User: The target is a bacterial DUF6036 domain-containing protein.

Target sequence: MTRSELEHVIRAAGAIAEDREIVVIGSQAVLGQYPEAPKALLASMEADVFPRNHPERADLIDGAIGEGSRFHEQFGYYAQGVGESTATLPAGWRERLVRVKNPNTGGIEGLCLEVHDLAISKYVAGREKDLAFTAALARHGLTRMGTLLERAAQTTLAPALRKPVKARISRDFA

Starting binder: DESNLSPEGRAEFDIIEALQEGGDPEHEQEREVKQLGRRAFNLYTKAKDAAGVNPKEAQWYLEKMIKTLEQLIEALKEAAQ

Predicted starting complex, target first:
Amino acid sequence: MTRSELEHVIRAAGAIAEDREIVVIGSQAVLGQYPEAPKALLASMEADVFPRNHPERADLIDGAIGEGSRFHEQFGYYAQGVGESTATLPAGWRERLVRVKNPNTGGIEGLCLEVHDLAISKYVAGREKDLAFTAALARHGLTRMGTLLERAAQTTLAPALRKPVKARISRDFA
Amino acid sequence: DESNLSPEGRAEFDIIEALQEGGDPEHEQEREVKQLGRRAFNLYTKAKDAAGVNPKEAQWYLEKMIKTLEQLIEALKEAAQ
């Protein structure tokens, strides 16, 4: 997904949910902080979003601009309405959100995960595709190991996940 | 009420709504059934991928899948009438 395409999703999601603030999580949130993010980070055509002030309206987003919608057929990209509980995030993530607001967002404000909080959500999830994404972040110099370890320490994790998450982070900087 | 959109946001809403309605009305029910089925399958896949990794994420997608299947059942009942 390109930065311009993400801006369109923000505009469309805000319009459908009737919410001026759209939180962006998942891989394409990287475009908030890095509009020219390396192509290796941009393979997904899905933007994972929820309305900040009306999180219960996430289903409206799926119906109108989700996978298989006419929006998706017309433009080639789409939104997935998600819940806040679908991502495990460090304390303070809300204060670090990266704002995206310009003429292309049509009065809607995108609130994208800061890249270290985004990376933590992927290290916690730990799927092959998630760790490929975090490795690409590290390889392109977009994350720092010290910051990731601090954010992981500020994340509520099941005890069984503490060592695996730390090892995943360390592996990307070996 | 408190969800007033800007003029640009209202225009975008109208464009998306028109895009959804721009298809053949006779195939609108068939399209809805197909979209709901595809969405339910995608939600199942997301829940399966989250299982054993993030129970709250898996539960969120399962609950949405169940809701989507309920909508699909209603759409199929309407198509049968």
């Amino acid at each position: 997904m390109t930065r311009s395409e993400l801006e369109h999703v923000i505009r469309a999601a805000g319009a459908i949910a009737e919410d001026r603030e759209i939180v962006v999580i998942g891989s394409q949130a990287v475009l908030g902080q890095y509009p020219e993010a390396p192509k290796a980070l941009l393979a997904s055509m899905e933007a994972d979003v929820f309305p900040r002030n009306h999180p219960e309206r996430a289903d409206l987003i799926d119906g109108a601009i989700g996978e298989g919608s006419r929006f998706h057929e017309q433009f080639g990209y789409y939104a997935q309405g998600v819940g806040e509980s679908t991502a495990t995030l460090p304390a303070g993530w809300r204060e670090r959100l990266v704002r995206v607001k310009n003429p292309n967002t049509g009065g809607i404000e995108g609130l994208c995960l800061e890249v270290h909080d985004l990376a933590i959500s992927k290290y916690v999830a730990g799927r092959e595709k998630d760790l490929a994404f975090t490795a690409a972040l590290a390889r392109h110099g977009l994350t720092r190991m010290g910051t990731l370890l601090e954010r992981a320490a500020q994340t509520t994790l099941a005890p069984a996940l503490r060592k695996p998450v730390k090892a995943r982070i360390s592996r990307d900087f070996a | 009420d408190e969800s007033n959109l800007s003029p640009e946001g209202r225009a975008e809403f109208d464009i998306i709504e028109a895009l959804q309605e721009g298809g053949d009305p006779e195939h609108e029910q068939e399209r809805e059934v197909k979209q709901l089925g595809r969405r339910a399958f995608n939600l199942y896949t997301k829940a399966k991928d989250a299982a054993g990794v993030n129970p709250k994420e898996a539960q969120w997608y399962l609950e949405k899948m169940i809701k989507t299947l309920e909508q699909l059942i209603e759409a199929l009942k309407e198509a049968a009438q």

All structures and binding effects here are computed, not measured.

The first mutant has K to R at position 56, where the binder's lysine grazes target S85. Does it have better affinity than the starting design, our initial reference?

Advisor: No, predicted affinity is about equal, so the reference stays. Arginine also only grazes S85, which probably leaves it little to contribute.

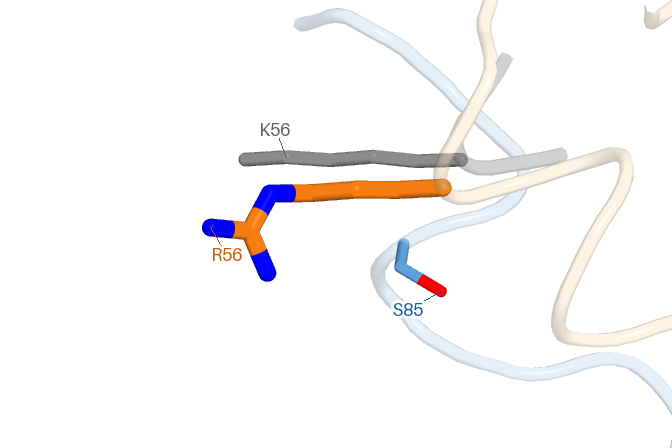
K to R at position 56 beside target S85, with the old side chain gray, the new one orange and the target blue. Only one of the repeated predictions is pictured each time, with dashes for its possible hydrogen bonds; some don't hold up in repeat predictions, and the text doesn't count them.

User: Binder K64 lies against target D59 in a salt bridge. Would K to R at position 64 hurt binding?

Advisor: No, likely no real effect, and the reference stands. Arginine keeps that bridge, presumably because it keeps the charge, though the pose shifts and some contacts near the binder's N-terminus disappear.

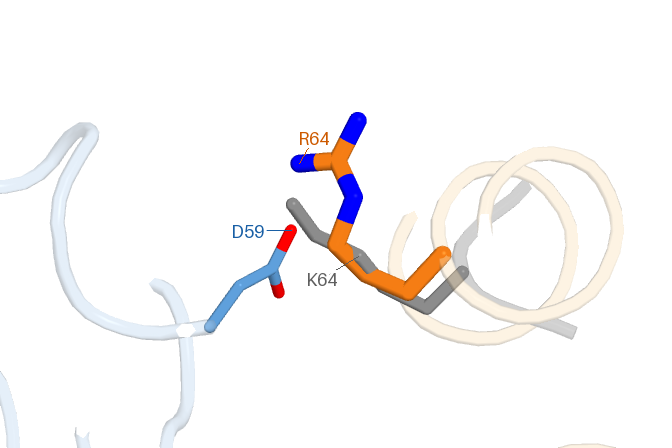
K to R at position 64 beside target D59.

User: Binder K46 forms a salt bridge with target E46 and touches Q80. After K to M at position 46, does the binder attach better?

Advisor: No, it is predicted to attach less well, so K46 stays. No reliable bound arrangement emerges. Methionine is similarly long but uncharged, suggesting that the charge matters.

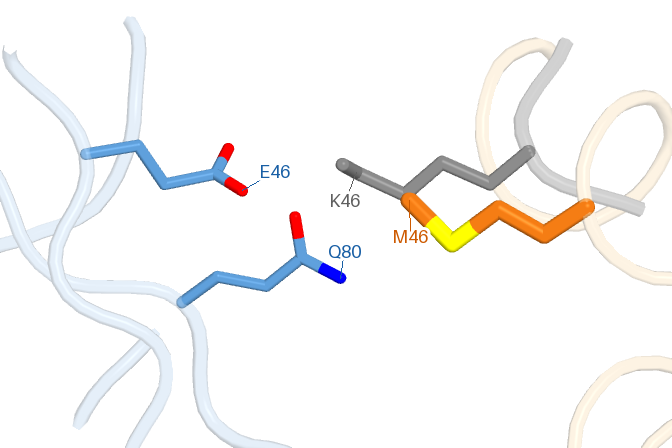
K to M at position 46 with target E46 and Q80.

User: Binder E57 touches target T86 and pairs with R127. Does E to Q at position 57 improve affinity?

Advisor: No, predicted affinity is far poorer, and the edit is dropped. The mutant cannot be placed on the target with confidence. Losing the negative charge near R127 is a plausible cause.

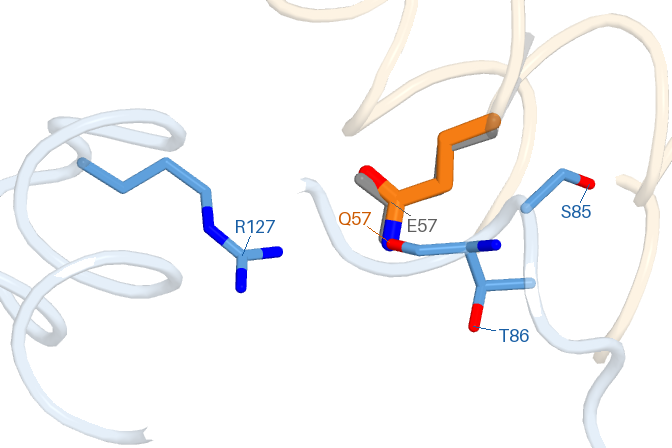
E to Q at position 57 with target S85, T86 and R127.

User: Binder Y61 rests on target T86. Would Y to W at position 61 hurt binding?

Advisor: No, it should help, actually, and this mutant becomes the reference. Tryptophan reaches target Q80 and V82 as well as T86, so its larger ring probably covers this patch better. Elsewhere, binder E28 gains a salt bridge to target R70, while binder E57 loses its bridge to R127, which therefore seems dispensable here.

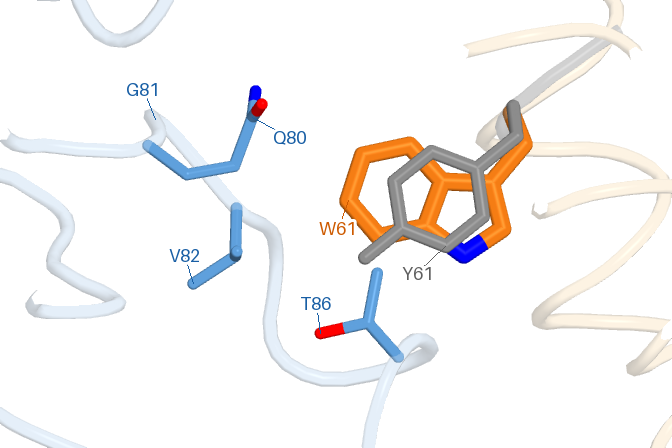
Y to W at position 61 with target Q80, G81, V82 and T86.

User: Binder R31 bonds to target E73 and the G68 backbone but lies against the like-charged R70. Binder Q35 touches G68, and K64 now bridges to target D59 and D62. After R to F at position 31, Q to F at position 35 and K to R at position 64, does the binder attach better?

Advisor: Yes, it is predicted to attach better, and all three edits enter the reference. F31 lies on target S69, R70 and E73, F35 covers G63, G68 and S69, and R64 only brushes D59. Glycines leave backbone exposed for flat rings, and a charge repulsion is gone. Since the edit at 64 is neutral alone, the phenylalanines are the likelier cause, though neither is isolated.

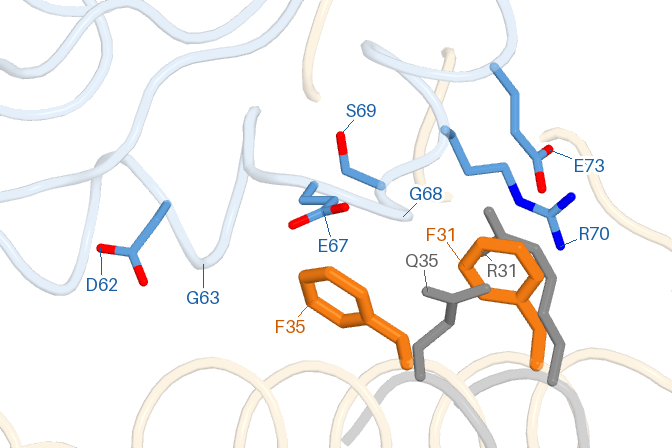
R to F at position 31 and Q to F at position 35 with target G63, G68, S69, R70 and E73.

User: Binder I16 nestles against target A12, I16 and I65. Binder R39 bonds to target D62 and the D59 backbone, and R64 brushes D59. Do I to V at position 16, R to H at position 39 and R to N at position 64 improve affinity?

Advisor: No, predicted affinity is far poorer, so the reference holds. The pose shifts, V16 makes no lasting contact, and N64 only skims D59. H39 hydrogen-bonds to D62 but lacks the salt bridge and backbone bond. Shorter reach and lost charge may both contribute.

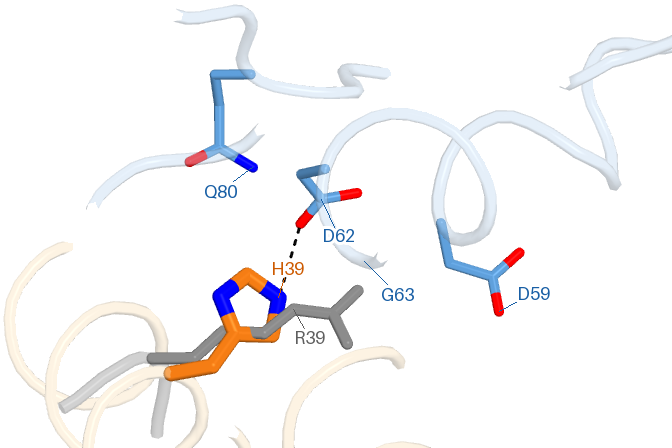
R to H at position 39 with target D59, D62, G63 and Q80.

User: Binder F13 touches target A15 and I16, binder W60 spans A58, G81, V82, G83 and T86, and binder E70 has no stable contact. Would F to L at position 13, W to F at position 60 and E to A at position 70 hurt binding?

Advisor: No, they should help, and this becomes the reference. L13 keeps the same partners, F60 retains V82, G83 and T86, and A70 stays uninvolved. Binder R64 gains a hydrogen bond to the target's G81 backbone, perhaps because the smaller ring makes room, but the edits' effects cannot be separated.

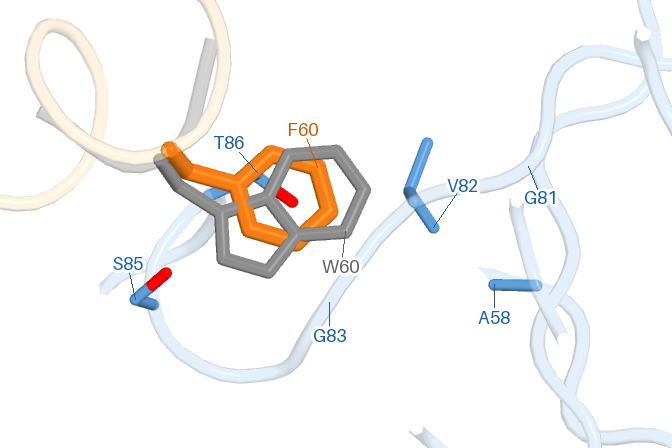
W to F at position 60 with target A58, G81, V82, G83 and T86.

User: Binder L19 touches target R70 and Q74, and W61 covers Q80, V82 and T86. Binder R64 lies along A58 and D59, bonding to D62 and G81. After L to Q at position 19, W to L at position 61 and R to S at position 64, does the binder attach better?

Advisor: No, it is predicted to attach far less well, and none is kept. Q19, L61 and S64 hardly reach target Q74, Q80 and D59, respectively. The interface probably thins in several places at once.

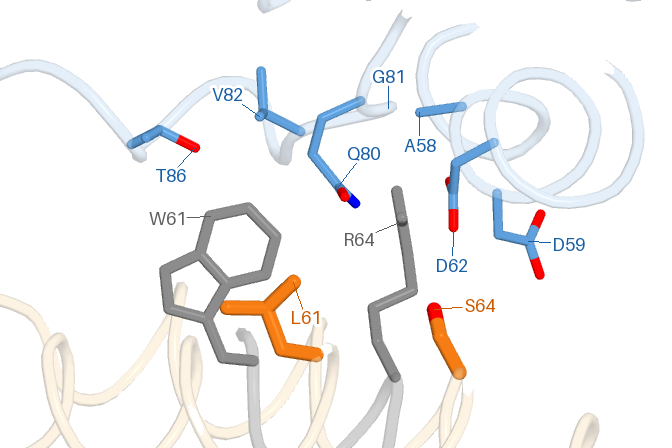
R to S at position 64 and W to L at position 61 with target D59, D62, Q80, V82 and T86.

User: Binder E28 pairs with target R70, F35 covers G63, G68 and S69, and R39 bonds to D59 and D62. Do E to R at position 28, F to L at position 35 and R to E at position 39 improve affinity?

Advisor: No, predicted affinity is poorer, so the reference is unchanged. R28 has no steady partner, L35 loses G63, and E39 puts negative charge beside D62. The charge reversals and reduced coverage are all plausible causes.

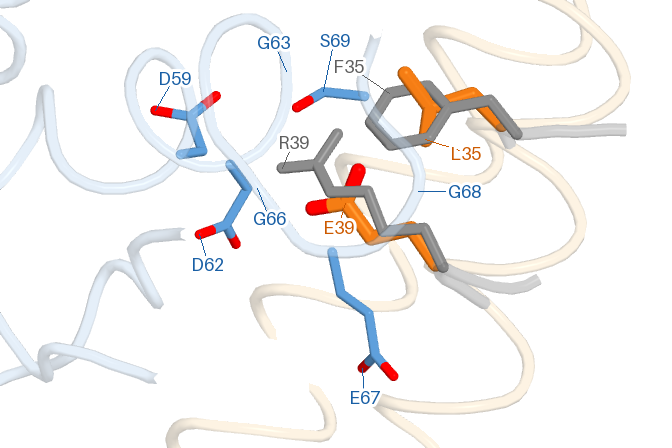
F to L at position 35 and R to E at position 39 with target D59, D62, G63, G68 and S69.

User: Binder D1 touches target H54, the backbone of N4 bonds to target R20, and E28 pairs with R70. Would D to G at position 1, N to D at position 4 and E to N at position 28 hurt binding?

Advisor: No, they are expected to help, and all join the reference. The G1 backbone hydrogen-bonds to target E18, D4 has no lasting contact, and N28 hydrogen-bonds to R70. These exchanges do not clearly explain the gain.

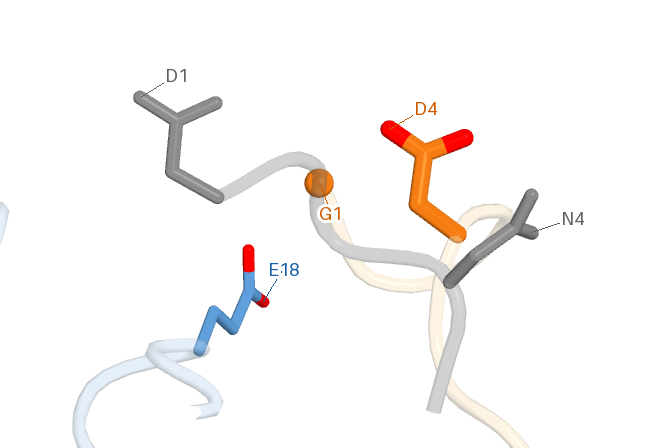
D to G at position 1 and N to D at position 4 near target E18, with the old binder overlaid on the new pose.

User: Binder L19 touches target Q74, D49 grazes R127, and K67 pairs with D59. After L to E at position 19, D to L at position 49 and K to E at position 67, does the binder attach better?

Advisor: No, it is predicted to attach far less well, so the mutant is discarded. There is no trustworthy pose to read contacts from. Glutamate at 67 may repel target D59, and position 19 may tolerate charge poorly.

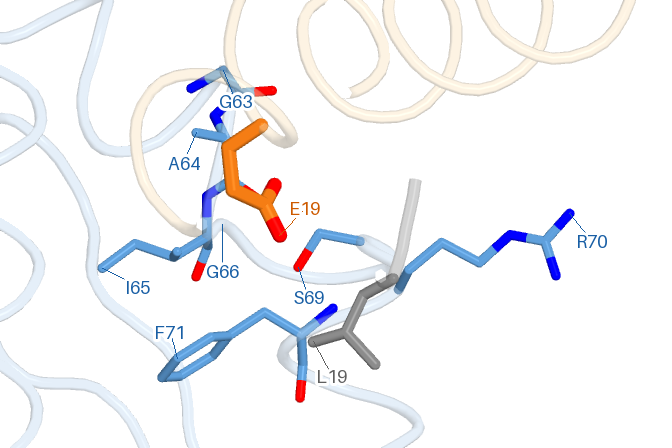
L to E at position 19, overlaid on the earlier design's pose, with target A64, I65, R70 and F71.

User: Binder L19 touches target Q74, N28 bonds to R70, and F60 covers V82, G83 and T86. Do L to R at position 19, N to Q at position 28 and F to H at position 60 improve affinity?

Advisor: No, predicted affinity is far poorer, and the reference stays. R19 only skims Q74, Q28 keeps the R70 bond, and H60 keeps T86 and bonds to the G83 backbone but leaves V82. Binder L13 and I16 also lose target I16, so weaker hydrophobic contact is a likely explanation.

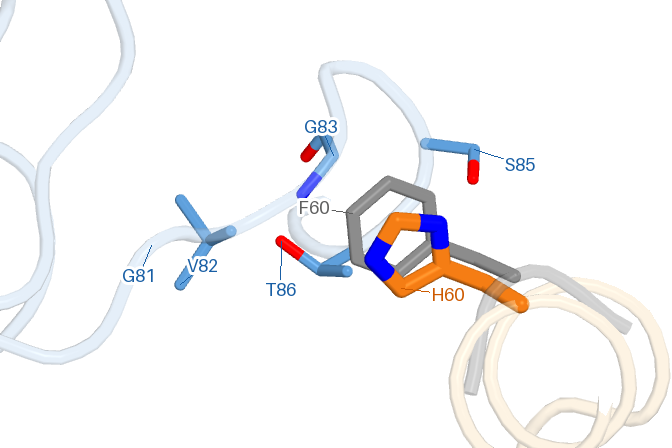
F to H at position 60 with target V82, G83 and T86.

User: Binder G22 has no stable contact, and H27 grazes target R70. Would G to S at position 22 and H to E at position 27 hurt binding?

Advisor: No, they should help, making this the reference. S22 hydrogen-bonds to R70, while E27 only grazes it. The added bond, the nearby negative charge or both may be responsible.

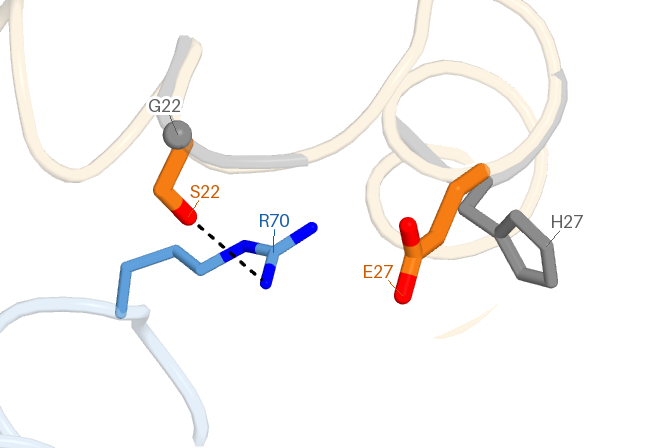
G to S at position 22 and H to E at position 27 beside target R70.

User: Binder R64 contacts target A58, D59, D62 and G81, and K67 pairs with D59. After R to H at position 64 and K to R at position 67, does the binder attach better?

Advisor: No, it is predicted to attach about as before, so neither edit is kept. H64 touches D59 and hydrogen-bonds to D62, while R67 preserves the D59 bridge. Keeping both acids engaged may be enough.

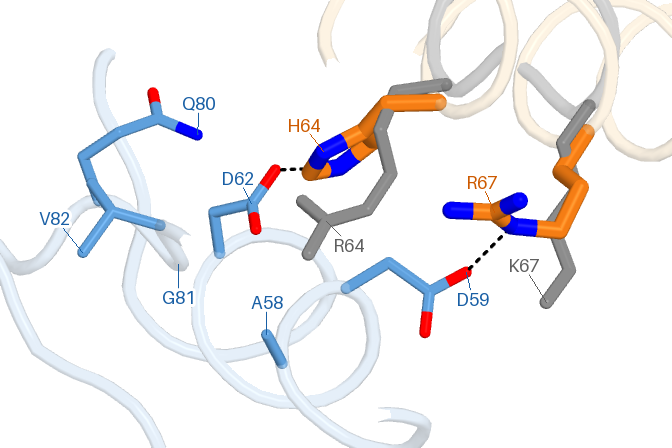
R to H at position 64 and K to R at position 67 with target A58, D59, D62 and G81.

User: Which design is best overall, and what does this target want from a binder?

Advisor: The current reference is best, with a confidently modelled interface and far better predicted binding than the start.

Final binder: GESDLSPEGRAELDIIEALQESGDPEENQEFEVKFLGRRAFNLYTKAKDAAGVNPKEAQFWLERMIKTLAQLIEALKEAAQ

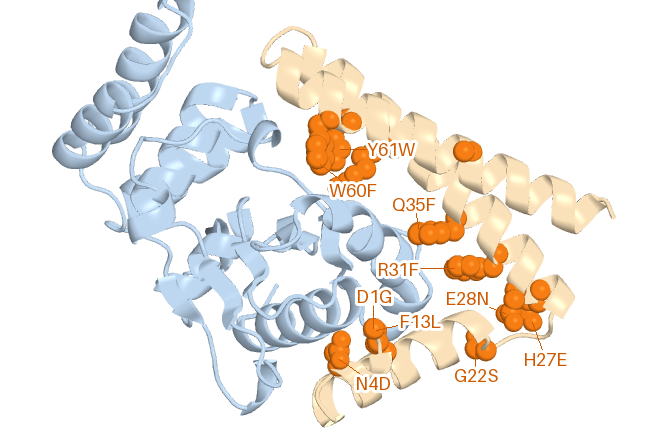
The final complex, with the target pale blue, the binder pale orange and side chains that differ from the start as orange spheres.

The predictions favor aromatic rings on two target patches: binder F31 and F35 around G63 and the G68 to R70 loop, and binder F60 and W61 over Q80 to T86. Only W61 shows its benefit in isolation. Hydrophobic binder L13 and I16 suit the target's nonpolar A15, I16 and I65, with binder L19 resting against target Q74.

They also favor complementary polar groups: positive binder R39, K46, R64 and K67 facing the target's acidic E46, D59 and D62, and hydrogen-bonding S22 and N28 beside target R70. Binder E57 is worth keeping, though its role is unclear.

The edits to avoid are those that remove charge, as methionine at 46 and glutamine at 57 do. Combined mutants also argue, less directly, against acids at 39 or 67, polar residues at 19 or 60, and smaller side chains at 16 or 61.